# Minibinder substitutions against ModE

The target was the molybdenum transporter regulator ModE from Neisseriaceae.

Target sequence: MKTSARNQLVGTVKSIKHGAVNDEIIVTLSGGQELAATITCDSREYLELKEGKPVVALIKSTSVIIATDAAHIKLSARNRLTGTISNISRGAVYSLVEIDLGNDVSIIAGITIESSDGLDLHVGQTATALFKAGSVILGVPA

Starting binder sequence: SEEFKVAYDEPELQRENAAALKETGKSAAEIVEIRVAGIKSPVEKEIMRDLWASVMKRVLAKLAAQ

Here is the predicted structure of the unmutated complex.
Amino acid sequence: MKTSARNQLVGTVKSIKHGAVNDEIIVTLSGGQELAATITCDSREYLELKEGKPVVALIKSTSVIIATDAAHIKLSARNRLTGTISNISRGAVYSLVEIDLGNDVSIIAGITIESSDGLDLHVGQTATALFKAGSVILGVPA
Amino acid sequence: SEEFKVAYDEPELQRENAAALKETGKSAAEIVEIRVAGIKSPVEKEIMRDLWASVMKRVLAKLAAQ
């Protein structure tokens, strides 16, 4: 179950940008950080999303990319959250890298052992978590 | 009306949690506790417990309908 871990982040809806098929939802996390989620218009209606509504964001750890020099990386990922590596837990296939984003919010990335070794990651290092808005699942209280 | 709603287009959650039930033999309640075990904030842990309980209830209902 460790390799299927998801980030479970509590926040509130900041804004909604309507599209033809999909809506972009900006969420303010409990620590003040922002993330974007792209969901279908039908899902936004089902969840009854509006500004100020409490939400939970779920992001697979393996959907999070780590960049140690984000200024030199051009990716289409909508979400870019910079923090400090606070823990590295080496498994058989994946390393779980925890990035402290401040204000008691952390994000975990599950990357291959080869990637972790190639990036020379260590606790205390500045790192950026990158993930697509489409990789975010939203939940709300009914 | 205190059950969580998740985006209706989340077949990935349905597949993952149905697989977890089958592969581990654990109850839905046990899987919920595993998923929330690492959450430090007691308030956020309870929020997440309610979310996963709602997800698992739907997973079980869908499996029973097959």

All structures and effects on binding described here were computed, not measured.

## 1. Ile34→Arg

Ile34→Arg, in the binder's second helix, was predicted to impair binding. Ile34 had rested against target Met1, and the arginine design could not be placed reliably. A charged side chain may have suited that nonpolar contact poorly.

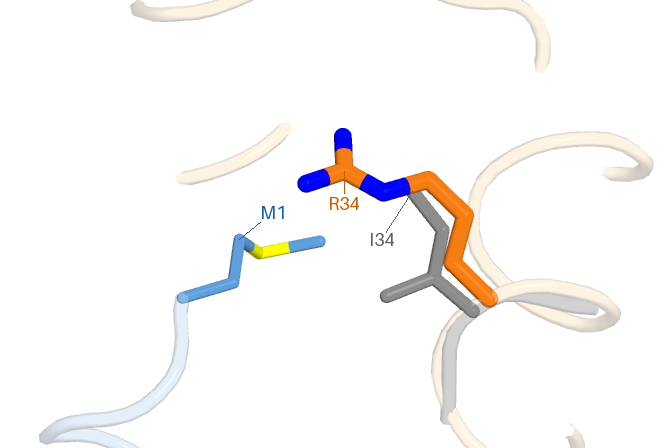
Ile34→Arg near target Met1, with the old side chain gray, the new one orange and target residues blue. The close-ups each come from a single predicted structure, whose polar contacts are dashed; the text follows the consensus of the predictions, so the two can differ.

## 2. Trp52→His

With Trp52→His in its third helix, the binder was less likely to bind, by the model. Trp52 had hydrogen-bonded to target Gln8 and packed against Leu58. Histidine's contacts were uncertain, but its smaller ring probably could not fill both roles.

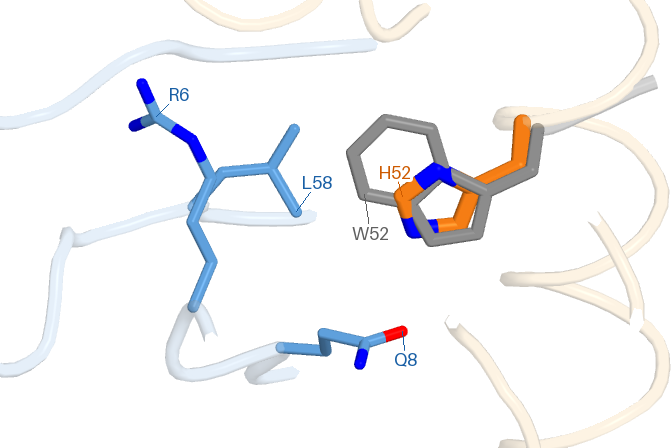
Trp52→His with target Arg6, Gln8 and Leu58.

## 3. Ala7→Gly

Ala7→Gly, in the binder's N-terminal loop, was predicted to be harmful. Ala7 had made a backbone hydrogen bond with target Leu138, and the new design had no dependable pose. Glycine can make the same bond, so that contact did not explain the result.

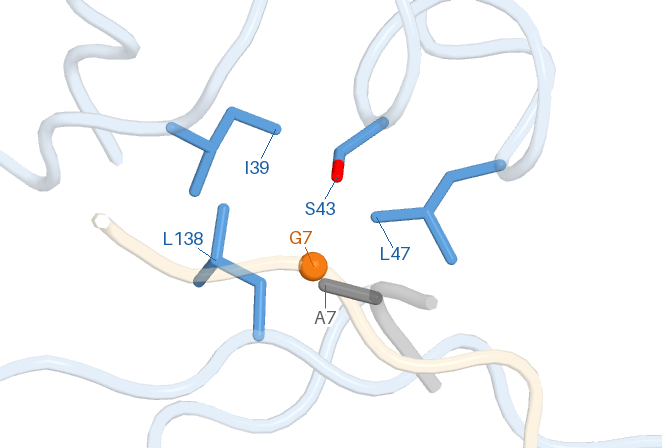
Ala7→Gly among target Ile39, Ser43, Leu47 and Leu138.

## 4. Glu10→Ile

The first-helix substitution Glu10→Ile was predicted to impair binding. Glu10 had lain against target Ile137. Although isoleucine might seem a natural partner for that nonpolar residue, no convincing complex emerged, and the cause remained unclear.

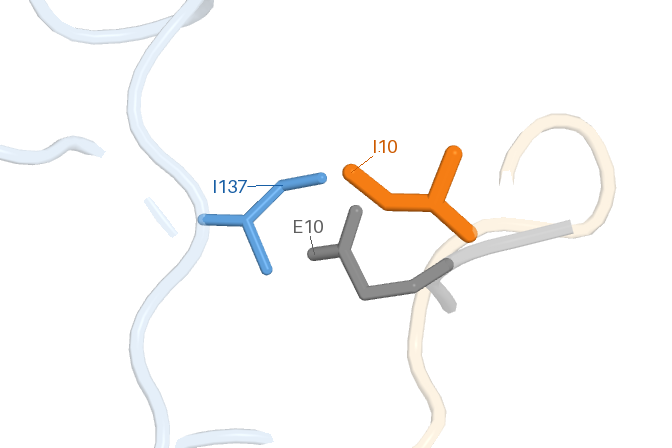
Glu10→Ile beside target Ile137.

## 5. Phe4→Ile

Phe4→Ile, in the N-terminal loop, was predicted to be harmless but offered no advantage and was not kept. Phe4 had covered target Val56, Gly139, Val140 and Pro141. Isoleucine retained the last two and reached Ala142, while binder Ile47 gained contact with target Pro141. The new packing may have offset what was lost.

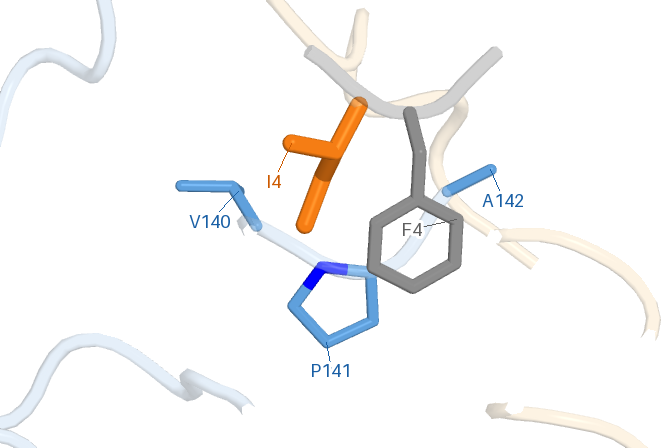
Phe4→Ile with target Val140, Pro141 and Ala142.

## 6. Glu3→Gln

By the model, Glu3→Gln in the same loop made binding less likely. The backbone of Glu3 had hydrogen-bonded to that of target Ala142, whereas the glutamine design's placement was uncertain. A backbone contact gave no clear reason why the side chain mattered.

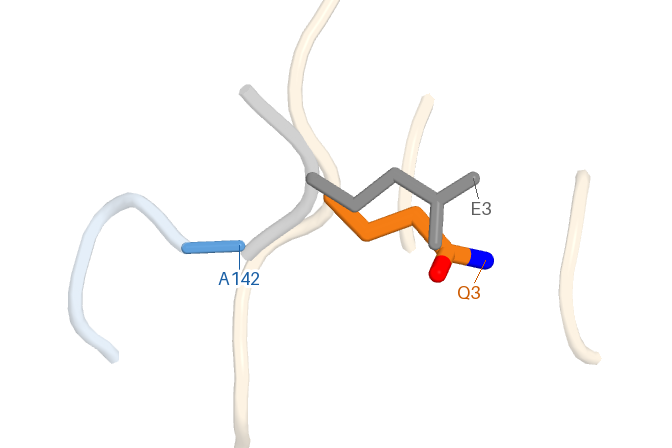
Glu3→Gln beside target Ala142.

## 7. Met48→Glu

In the third helix, Met48→Glu was predicted to be harmful. Methionine had packed against target Gln8 and Val56, and glutamate yielded no trustworthy pose. Burying a charge against this uncharged strand surface was probably costly.

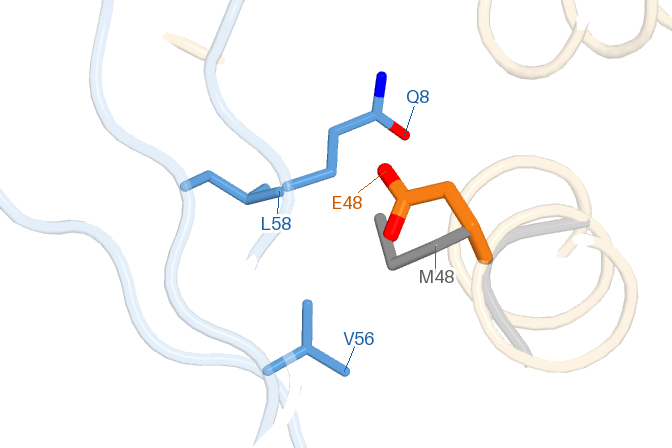
Met48→Glu with target Gln8, Val56 and Leu58.

## 8. Glu12→Arg

Glu12→Arg, a charge reversal in the first helix, was predicted to impair binding. Glu12 had formed salt bridges with target Arg6 and Lys60. The new arrangement was unresolved, but arginine would presumably have been repelled by these positive residues.

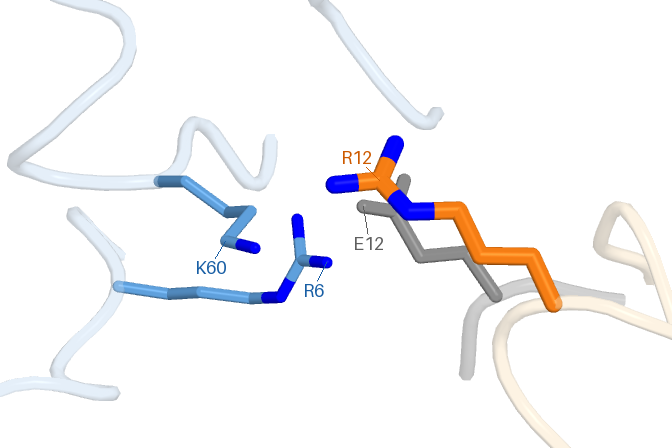
Glu12→Arg near target Arg6 and Lys60.

## 9. Tyr8→Asp

Tyr8→Asp, in the N-terminal loop, was predicted to improve binding, and this variant replaced the start as the working design. Tyrosine had only grazed target Asp42, Ser43 and Tyr46, whereas aspartate packed against Tyr46. The shorter side chain may have let the loop settle closer to that target helix.

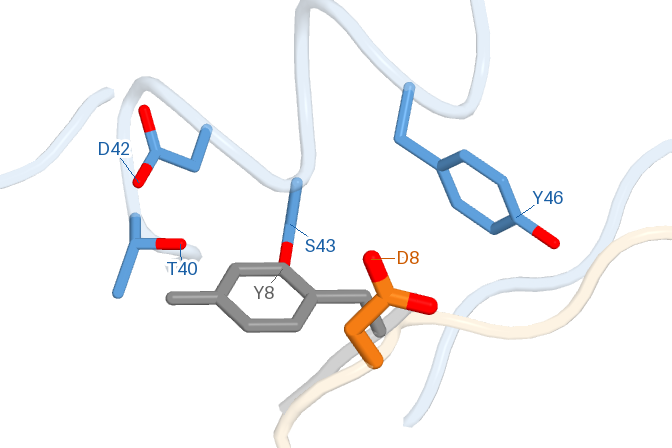
Tyr8→Asp with target Thr40, Asp42, Ser43 and Tyr46.

## 10. Ala20→Ser

Ala20→Ser, in the first helix, left the binder far less likely to bind than the working design, by the model. Alanine had only brushed target Met1, and the serine design could not be positioned with confidence. Serine's weaker preference for helices may have contributed, since so light a contact hardly explained the loss.

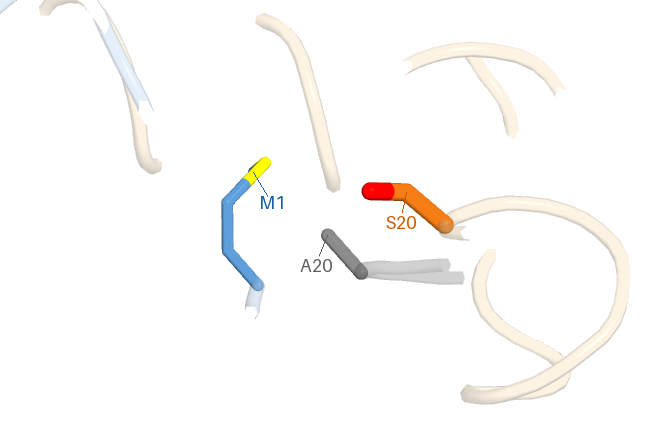
Ala20→Ser near target Met1.

## 11. Lys5→Gly

The loop substitution Lys5→Gly was predicted to be very harmful. Lys5 had packed against target Tyr46, formed a salt bridge with Glu48 and shared a backbone hydrogen bond with Val140. Glycine gave no reliable complex, plausibly because it removed the side-chain contacts and loosened the backbone.

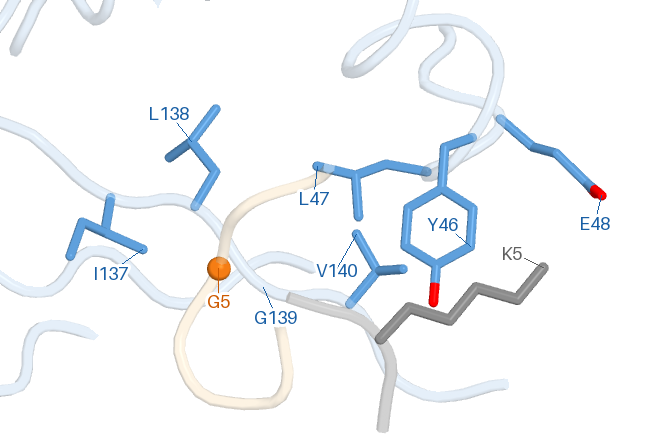
Lys5→Gly with target residues including Tyr46, Glu48 and Val140.

## 12. Ala7→Gly

Made this time beside Asp8, Ala7→Gly was predicted to improve binding greatly and joined the working design. Glycine kept alanine's backbone hydrogen bond with target Leu138. Binder Asp8 gained packing against target Thr40 and a hydrogen bond from its backbone to target Ser43, while binder Leu13 reached target Leu58.

The same substitution had been predicted to be harmful in design 3, which differed only in having Tyr8. Glycine's flexibility may have allowed a loop shape that was useful with aspartate next to it, but not with tyrosine.

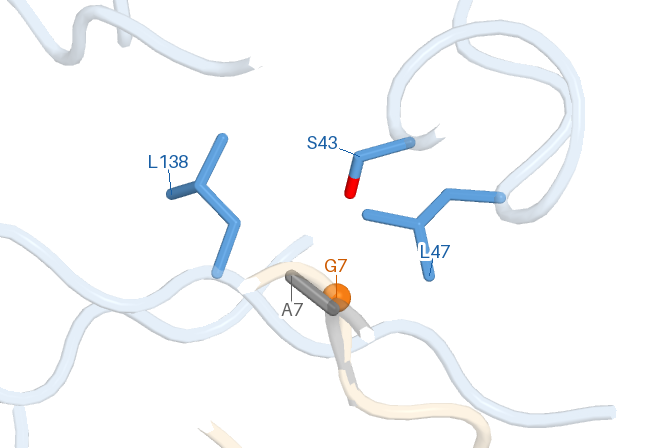
Ala7→Gly with target Ser43, Leu47 and Leu138.

## 13. Ile31→Tyr

Ile31→Tyr, in the second helix, was predicted to impair binding severely. Ile31 had made only glancing contact with target Met1, and the tyrosine design's pose was doubtful. The larger ring may have crowded the target's N-terminus or disturbed the binder's own packing.

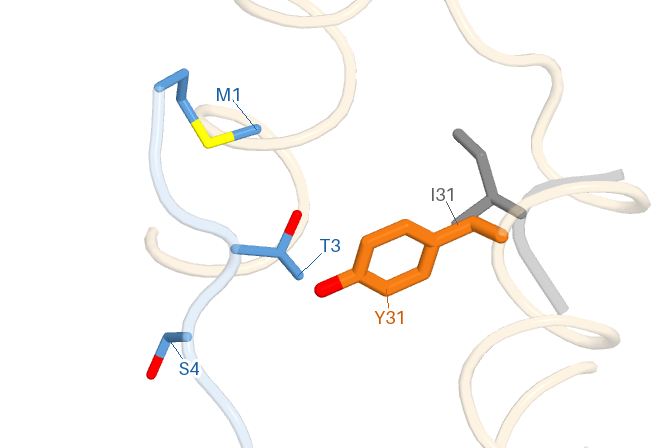
Ile31→Tyr near target Met1, Thr3 and Ser4.

## 14. Lys5→Glu

Lys5→Glu made binding far less likely, by the model. In the working design, Lys5 still contacted target Tyr46 and Val140, though it no longer bridged to Glu48. Glutamate's position could not be established, but a negative charge near target Glu48 may have been unfavorable.

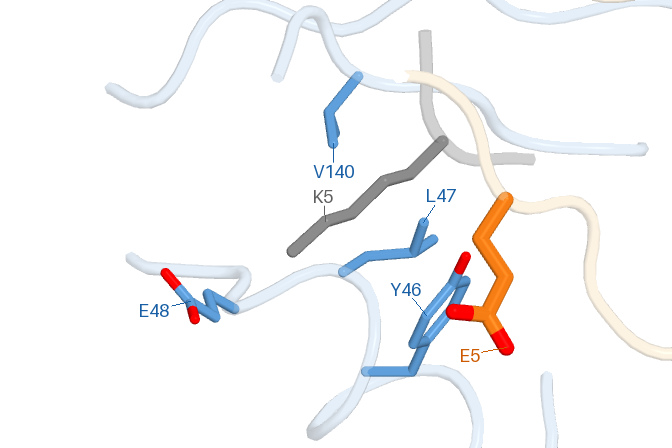
Lys5→Glu with target Tyr46, Leu47, Glu48 and Val140.

## 15. Glu16→Met

In the first helix, Glu16→Met was predicted to be highly harmful. Like binder Glu12, Glu16 had formed salt bridges with target Arg6 and Lys60. The methionine design lacked a credible pose, probably because a neutral side chain could not replace that attraction.

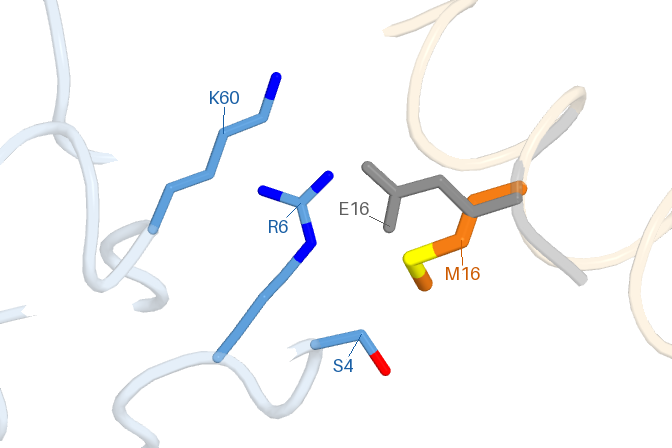
Glu16→Met near target Ser4, Arg6 and Lys60.

## 16. Glu16→Tyr

Glu16→Tyr was predicted to impair binding greatly. Tyrosine hydrogen-bonded to the backbone of target Ser4 and packed against Arg6, but the salt bridges with Arg6 and Lys60 were gone. So was the backbone hydrogen bond between binder Gly7 and target Leu138. The new contacts apparently did not make up for these losses.

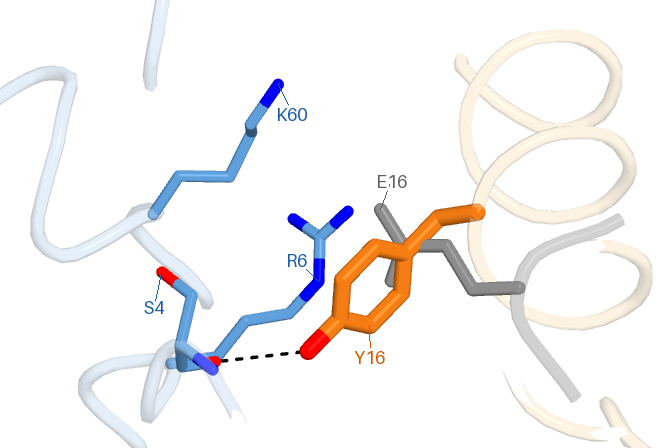
Glu16→Tyr with target Ser4, Arg6 and Lys60.

## 17. Asp9→Gly

Asp9→Gly, just before the first helix, was predicted to be helpful and was carried into the working design. Aspartate had packed against target Ile137, which glycine only skimmed, and binder Glu3 lost its backbone hydrogen bond with target Ala142. The contacts thus did not explain the gain, though glycine may have eased the turn into the helix.

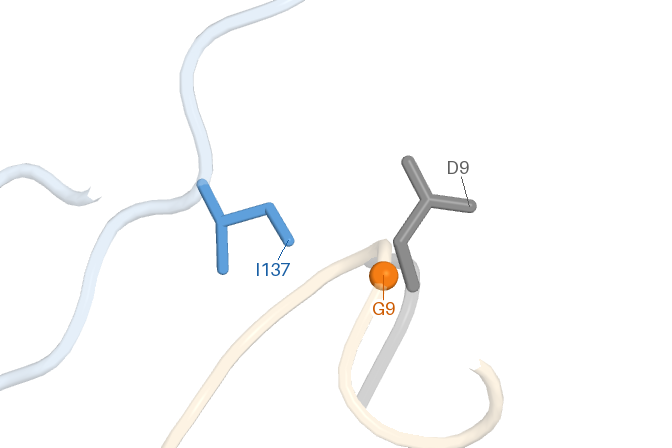
Asp9→Gly beside target Ile137.

## 18. Glu16→Gln

With Glu16→Gln, the binder was far less likely to bind, by the model. Glutamate had paired with target Arg6 and Lys60, and no reliable placement emerged for its replacement. Glutamine has nearly the same shape but is neutral, which pointed to charge as the key property here.

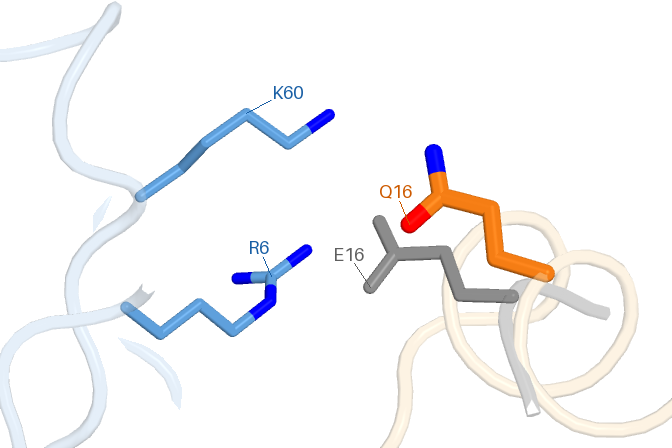
Glu16→Gln near target Arg6 and Lys60.

## Final design

The best overall was design 17, carrying Ala7→Gly, Tyr8→Asp and Asp9→Gly. By the model, it was far more likely to bind than the start, and its interface was predicted with confidence.

Final binder sequence: SEEFKVGDGEPELQRENAAALKETGKSAAEIVEIRVAGIKSPVEKEIMRDLWASVMKRVLAKLAAQ

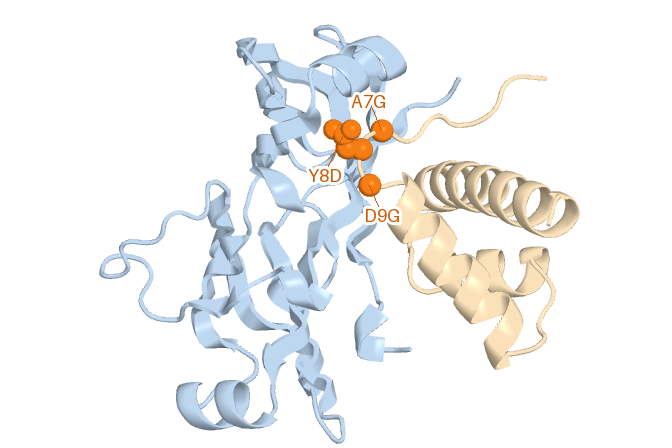
The final complex, with the target pale blue, the binder pale orange and the substituted positions 7, 8 and 9 as orange spheres.

## What the predictions favor

The predictions favored acidic side chains at binder positions 12 and 16, facing target Arg6 and Lys60. They also favored an N-terminal loop whose backbone paired with target Leu138 and Val140. Within that loop, Lys5 lay against target Tyr46, and position 4 accepted either nonpolar residue tried, phenylalanine or isoleucine. Gly7, Asp8 and Gly9 formed the preferred end of the loop, with Asp8 hydrogen-bonding to target Thr40 and, through its backbone, to Ser43. Gly7 was favored only once Asp8 was present.

Large, mostly nonpolar side chains covered the target's strands in the final model. Binder Leu13, Met48, Leu51 and Trp52 together packed over a surface including target Val56, Leu58 and Ile137, and Trp52 also hydrogen-bonded to target Gln8. Of these, only Met48 and Trp52 were varied.

The predictions argued against a positive charge at binder position 12, neutral residues at 16, glycine or glutamate at 5, and histidine at 52. They also disfavored the charged replacements for Ile34 and Met48, glutamine at 3 and isoleucine at 10. Light contact did not mean freedom to substitute, as serine at 20 and tyrosine at 31 were both predicted to be very harmful.